Designing a nanobody against a PTS EIIB domain

How can one binder satisfy hydrophobic side chains, polar backbone groups and charged residues on the same small surface? That is the problem posed by this site on a PTS EIIB type-2 domain-containing protein from Bacillota, where partly nonpolar helices meet a glycine-rich loop and a loop bearing both positive and negative charge. Covering nonpolar atoms is generally favorable, but polar groups that lose their water need new partners.

Target sequence: MKRVIVACGTGMATSSMIAEKVRKVLDDNEVEYTLSQAQLSELDMYKEADLFVTAMRVEEDYGVPMVVGTPFLVGIGEAEAAEKIIDILKN

Starting nanobody: EVQLVESGGGLVKPGGSLRLSCAASGFTSRPEDLFWFRQAPGKEREFVSAIIEGDLLDYADSVKGRFTISRDNAKNSLYLQMNSLRAEDTAVYYCVTVALEDGKFRVYWGQGTLVTVSS

Computed backbone of the complex, before any changes:
């Protein structure tokens, strides 16, 4: 069971879009997961997660692999972002 | 209906400055996720800068400290101030918005404005 956190600022619409796309990627690759949405300010509470997907680049190192989810918003580079996510979670 | 029109591109010498504008019209609600992307000759489109959720700013490493993204909500406009321009900044620059319309996210791209940095 992989723990995935999708994070952005205070807006739910942006993170919900990213989360929807991430769920499809994980489902299509038959990953068993939980997915939660959080604010960027809360990431230090989730250091036990397997992956953070963030709406923007985050410089701080939480010890959790991170993928920037902007490709899922704009539709450019989605395949590459999906490959990174699967590589992280299946290795 | 929905239109994004970039302007302000042109020819400038290295070290110079340009200010790009993107005028937005036809949206039923104001987009909150706003982007600049660029495409150099022979390369894929790449991220330049963003305003996420109306106020969170992000920049590509290659432009951080030189470019400043901003918006004017009264004019429905997005801006990119580009300082200390380099030859490698030569590209077509695109304004991009992501808006939630009728429960669905829609992505809109402008036609682009050409920036050439050359001596």

All structures and binding effects described here are computed, and none is measured. Residues are numbered sequentially along each chain, without an antibody numbering scheme. Changes are always in the binder, and each candidate is made from and compared with the running best, initially the starting nanobody.

1. What does D33Q+I52V+D58M+F105Y do to binding? In the binder, D33 hydrogen-bonds to target T14, I52 grazes target T14 and A55, D58 touches target M56 and hydrogen-bonds to the backbone of target R57, and F105 rests against target A13 and M17. The candidate is predicted to bind much more weakly and is set aside. It has no reliable placement on the target, so its new contacts are unknown. Losing the aspartates' hydrogen bonds is a plausible cost, but no single change can be blamed.

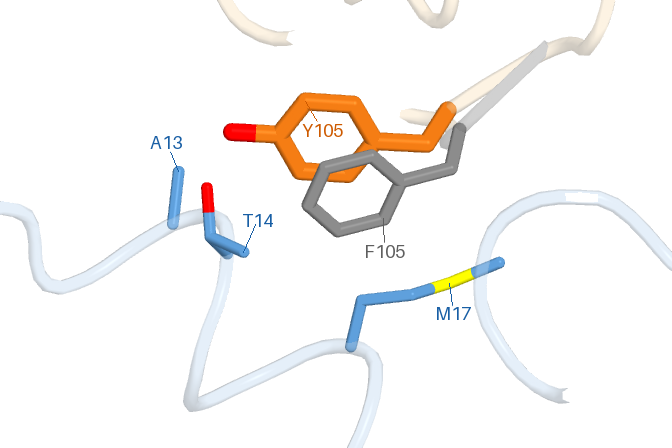
F105Y is laid onto the earlier design's pose, with the old side chain gray, the new one orange and target A13, T14 and M17 blue. Throughout, dashed lines are the polar contacts of just the one model drawn; the discussion ignores those that don't recur across predictions.

2. How does D58G+F105Y fare? Binder D58 lies against target M56 and bonds to the backbone of target R57, while binder F105 covers target A13 and M17. Predicted binding is far weaker, and the starting design stays. No dependable pose emerges. Glycine removes the carboxylate and loosens the backbone, whereas tyrosine adds a hydroxyl beside nonpolar residues, and either could contribute.

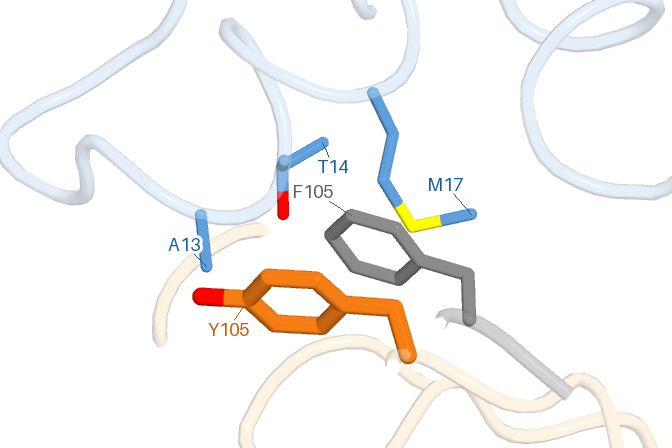
F105Y is shown beside target A13, T14 and M17.

3. What follows from Y59E+F105H? Binder Y59 hydrogen-bonds through its backbone to target R57, and binder F105 contacts target A13 and M17. Predicted binding is about the same, so neither change is kept. The new glutamate only brushes target R57, while the histidine keeps contact with target M17 and hydrogen-bonds to the backbone of target A13. Binder position 105 seems able to accept a polar side chain, although the two changes could be offsetting each other.

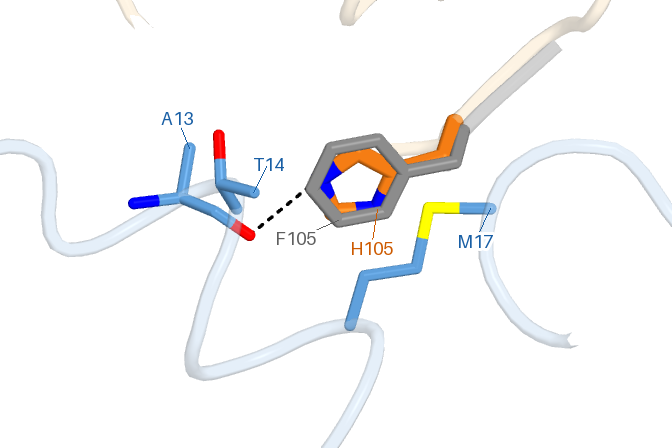
F105H appears with target A13, T14 and M17.

4. What happens with F35T alone, in CDR1, where the binder's phenyl ring lies against target T70 and V74? This candidate comes out far behind in the prediction and is dropped. Its position on the target is uncertain, but the loss belongs to this one change. Threonine is smaller and more polar, and probably cannot cover the helical surface that the ring buries.

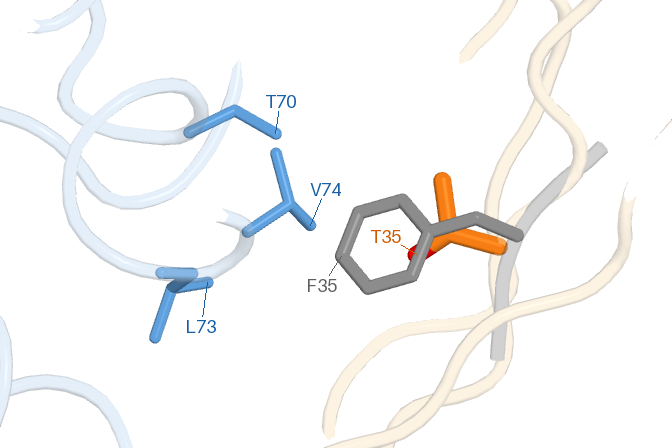
F35T is shown near target T70, L73 and V74.

5. How does I52Y+D58I, both in CDR2, compare? Binder I52 only just reaches target T14 and A55, and binder D58 meets target M56 and bonds to the backbone of target R57. The pair is predicted to bind much worse, leaving the running best unchanged. There is no trustworthy pose to inspect. Isoleucine's side chain cannot make the aspartate's hydrogen bond, and tyrosine may be too bulky for its space.

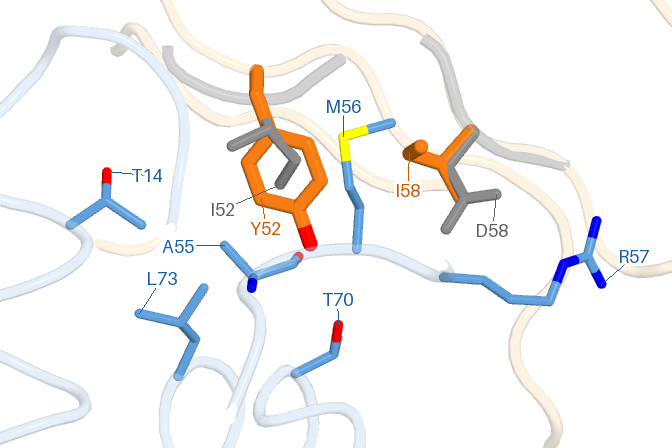
I52Y+D58I is overlaid on the earlier pose among target residues including T14, A55, M56 and R57.

6. What is the effect of R30I+D33F+I52L+K104T? Binder R30 and K104 have no lasting target contact, binder D33 hydrogen-bonds to target T14, and binder I52 skims target T14 and A55. Predicted binding is weaker, and the changes are discarded. The complex cannot be modelled with confidence. A phenyl ring cannot replace the bond to the threonine, which may explain part of the loss.

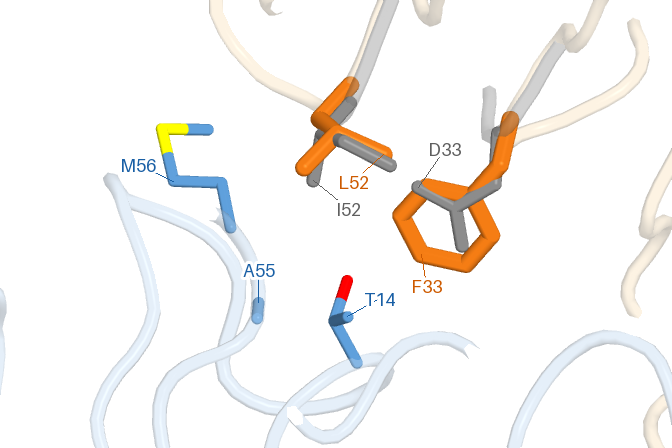
I52L and D33F are drawn with target T14, A55 and M56.

7. What does K104G do, given that this CDR3 lysine makes no persistent contact with the target? The candidate is predicted to bind more tightly and becomes the running best. Glycine makes no persistent contact either, but its neighbors adjust: binder L100 reaches target M17, and binder F105 leaves target A13 while gaining target K21 and L73. Glycine permits backbone angles that other residues resist, so it may let the loop settle better against the helices.

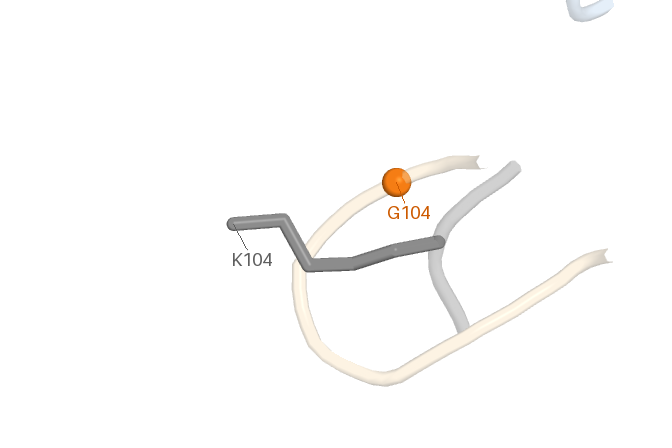
K104G is shown with no target residue close enough to draw.

8. Where does D33H+I52L+L56M+G104K land? Binder D33 bonds to target T14, binder I52 grazes target T14, A55 and T70, binder L56 touches target M56, and binder G104 has no steady partner. It lands far behind in the prediction and is not kept. The histidine still bonds to target T14, the leucine meets target A55, and the methionine touches target G9 and M56. Among other shifts, binder E53 loses target C8 and its bond to the backbone of target G9. Restoring the lysine probably costs something, though its share cannot be separated.

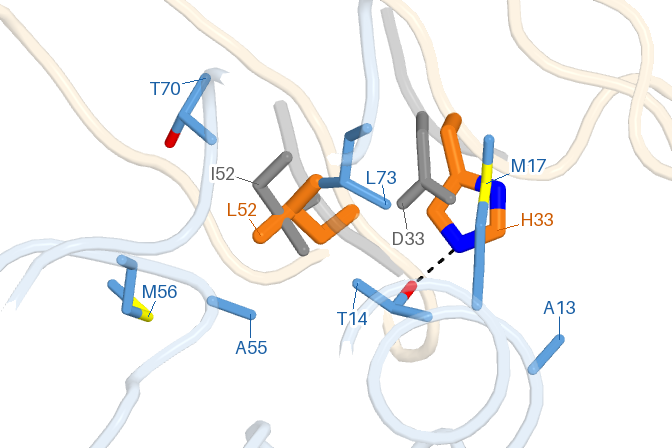
D33H and I52L appear among target residues including T14, A55, T70 and L73.

9. What about D33S alone, replacing an aspartate that both hydrogen-bonds to and nestles against target T14? Predicted binding is much weaker, so the aspartate stays. Serine keeps a hydrogen bond but loses the close packing, and binder F105 slips away from target K21 and L73. A hydrogen bond alone appears insufficient here, and the aspartate's reach or charge probably matters as well.

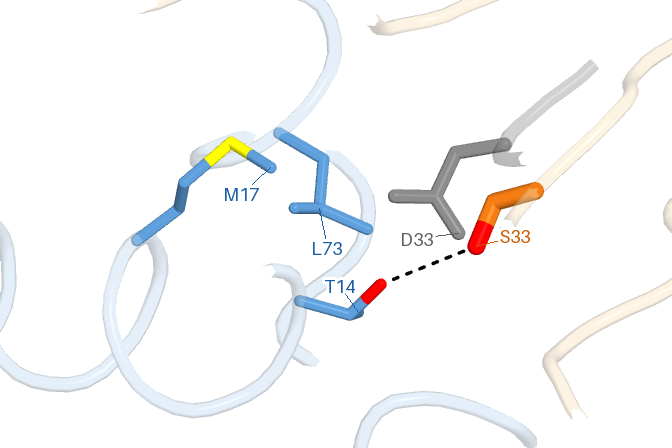
D33S is shown with target T14, M17 and L73.

10. How does the binder respond to V107D, at a CDR3 valine that rests on target V74? It is predicted to bind far more weakly, and the valine is retained. The aspartate scarcely reaches target L73 and V74. Binder V98 gains target M17, but binder L100 loses it and binder F105 loses target K21. The likely cost is exchanging a hydrophobic contact for a charge that prefers water.

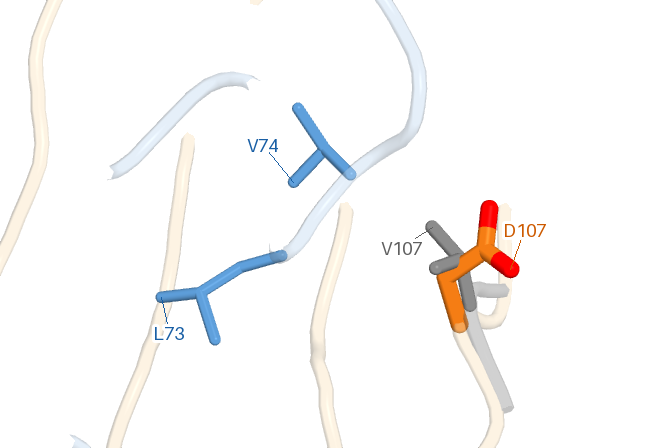
V107D is drawn beside target L73 and V74.

11. What comes of F35H+Y59W? Binder F35 covers target T70 and V74, while binder Y59 now only brushes target R57. The candidate is predicted to bind much worse and is set aside. The histidine merely grazes target L73, and the tryptophan's backbone bonds to target R57. The whole pose shifts, with binder E53 losing target C8, T14 and its bond to the G9 backbone. Together with F35T, this suggests that binder position 35 needs a large nonpolar side chain, although the tryptophan may contribute.

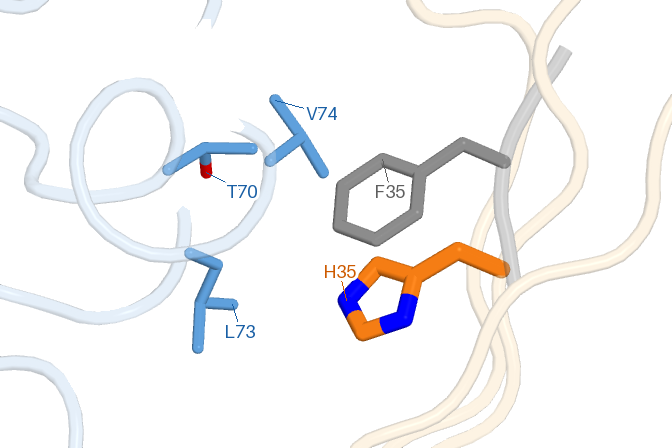
F35H appears near target T70, L73 and V74.

12. How does R30L+E53D+D102G+F105R fare? Binder R30 and D102 lack steady target contacts. Binder E53 touches target C8, G9, G11 and T14, bonding to the backbone of both glycines, and binder F105 touches target M17, K21 and L73. This candidate comes out ahead in the prediction, and all four changes enter the running best. Binder D53 lies against target C8 and G9 and bonds to the backbone of target T10 and G11. Binder R105 keeps target M17 and bonds to the backbone of target L73, despite the like charge of target K21 nearby. Elsewhere, binder I52, L56 and L100 gain target T70, L40 and A13, respectively. The shorter acid may let CDR2 sit closer, and arginine offers both a nonpolar stem and a bonding tip, but neither effect is isolated.

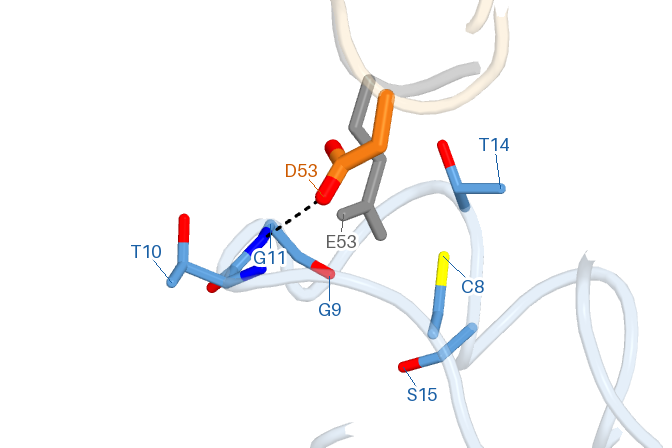
E53D is shown with target C8, G9, T10, G11, T14 and S15.

13. What results from F35V+L57H+V96Y+V98L? Binder F35 contacts target T70, L73 and V74, and binder V98 shares the latter two. Binder L57 and V96 lightly touch target M56 and V74, respectively. Predicted binding is far weaker, and nothing is carried forward. No reliable arrangement is found for the complex. Losing the ring fits the earlier results at binder position 35, though enlarging the two valines could also crowd the interface.

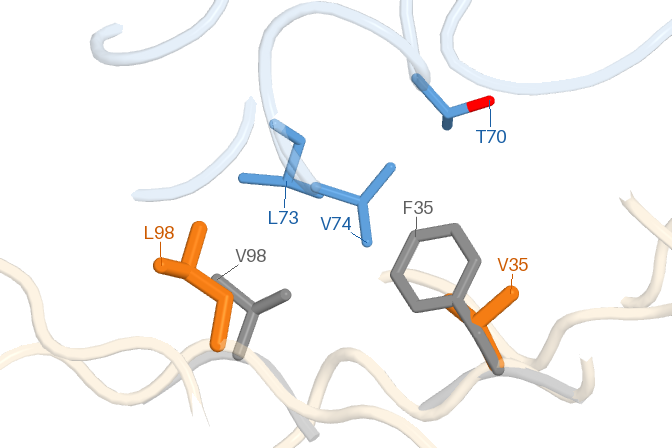
V98L and F35V are laid onto the earlier pose beside target T70, L73 and V74.

14. What does D58W+R105I do? Binder D58 lies against target M56 and R57 and bonds to the latter's backbone. Binder R105 touches target M17, sits near target K21 and bonds to the backbone of target L73. The pair comes out far behind in the prediction and is dropped. Its contacts cannot be assigned with confidence. Isoleucine removes a possible repulsion but also a hydrogen bond donor, and tryptophan may be too large to stand in for the aspartate.

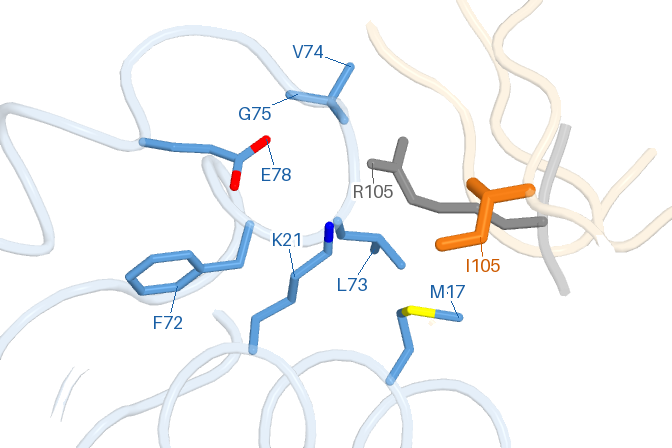
R105I is overlaid on the earlier pose near target residues including M17, K21 and L73.

15. How does D33H+D53E compare? Binder D33 bonds to target T14 and touches target L73, while binder D53 meets target C8 and G9 and bonds to the backbone of target T10 and G11. The candidate is predicted to bind worse, so both aspartates remain. The histidine keeps target T14 but loses L73. The glutamate bonds to the backbone of target G9, T10 and G11 but loses C8, and binder L56 parts from target L40. Poorer packing may outweigh the hydrogen bonding, with either change potentially responsible.

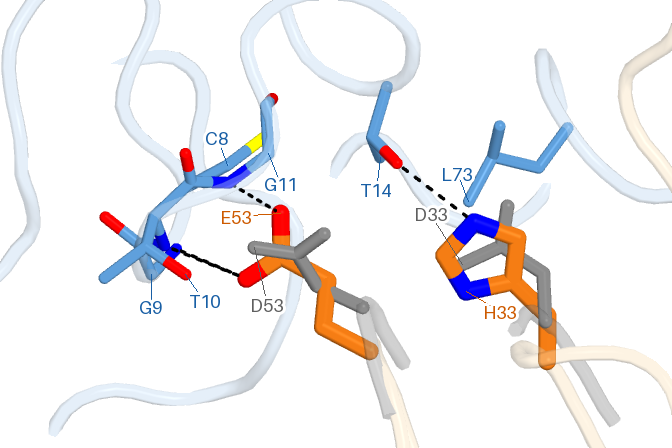
D53E and D33H appear with target C8, G9, T10, G11, T14 and L73.

16. What happens with L56K+D58L? Binder L56 rests against target L40 and M56, and binder D58 touches target M56 and R57 while bonding to the latter's backbone. Predicted binding is much weaker, and the running best stands. No credible pose is available. The pair puts a charge at a hydrophobic contact and a hydrocarbon at a hydrogen-bonding one, so both changes may be mismatched.

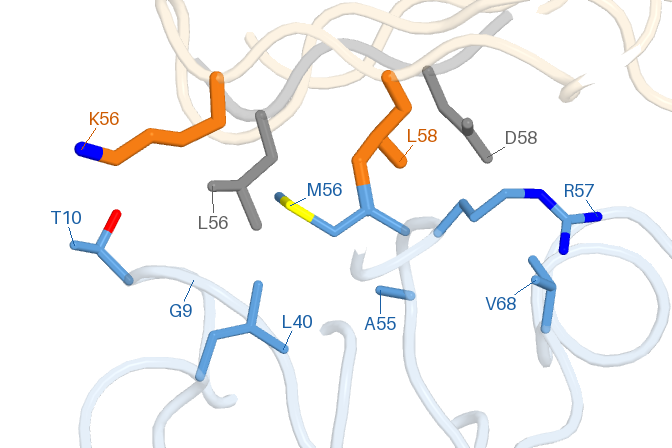
L56K+D58L is laid onto the earlier pose among target residues including L40, M56 and R57.

17. What follows from Y59R+R106Y, where binder Y59 skims target R57 and binder R106 has no stable target contact? The candidate is predicted to bind more tightly and becomes the running best. Binder R59 forms a salt bridge with target E59, while binder Y106 finds no steady partner. Target R57 exchanges its salt bridge with binder D61 for one with binder D58 and gains contact with binder F47. Better charge pairing along this loop is a likely reason, though an indirect effect of R106Y remains possible.

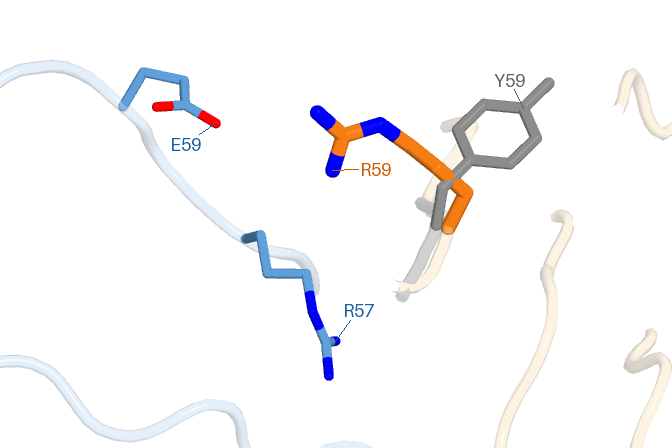
Y59R is shown with target R57 and E59.

Candidate 17 is the best design overall. It carries R30L+E53D+Y59R+D102G+K104G+F105R+R106Y, has a confidently modelled interface, and is predicted to bind far more tightly than the starting nanobody.

Final sequence: EVQLVESGGGLVKPGGSLRLSCAASGFTSLPEDLFWFRQAPGKEREFVSAIIDGDLLDRADSVKGRFTISRDNAKNSLYLQMNSLRAEDTAVYYCVTVALEGGGRYVYWGQGTLVTVSS

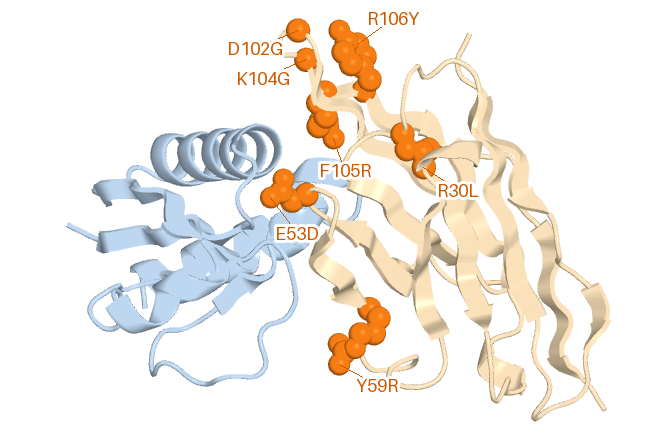
The whole final complex shows the target in pale blue, the binder in pale orange and the side chains that differ from the start as orange spheres.

The predictions favor a hydrophobic surface over target T70, L73, V74 and I76, supplied by binder F35, V98 and V107 with the framework's F37 and W109. Single changes support the large nonpolar ring at 35 and a nonpolar side chain at 107. Binder L56 and L100 add similar contacts around target M56 and M17, respectively.

At the polar sites, the predictions favor short acids: binder D33 at target T14, binder D53 at the glycine-rich loop's backbone, and binder D58 at target R57. They also favor binder R59 opposite target E59, glycine at binder position 104, and a side chain at 105 that reaches target M17, such as arginine. Support for binder positions 53, 56, 58, 59 and 105 comes only from combined changes and is less certain. The changes to avoid in the binder are a smaller or more polar residue at 35, an acid at 107, and replacement of D33 or D58, since every candidate that includes one is predicted to bind more weakly.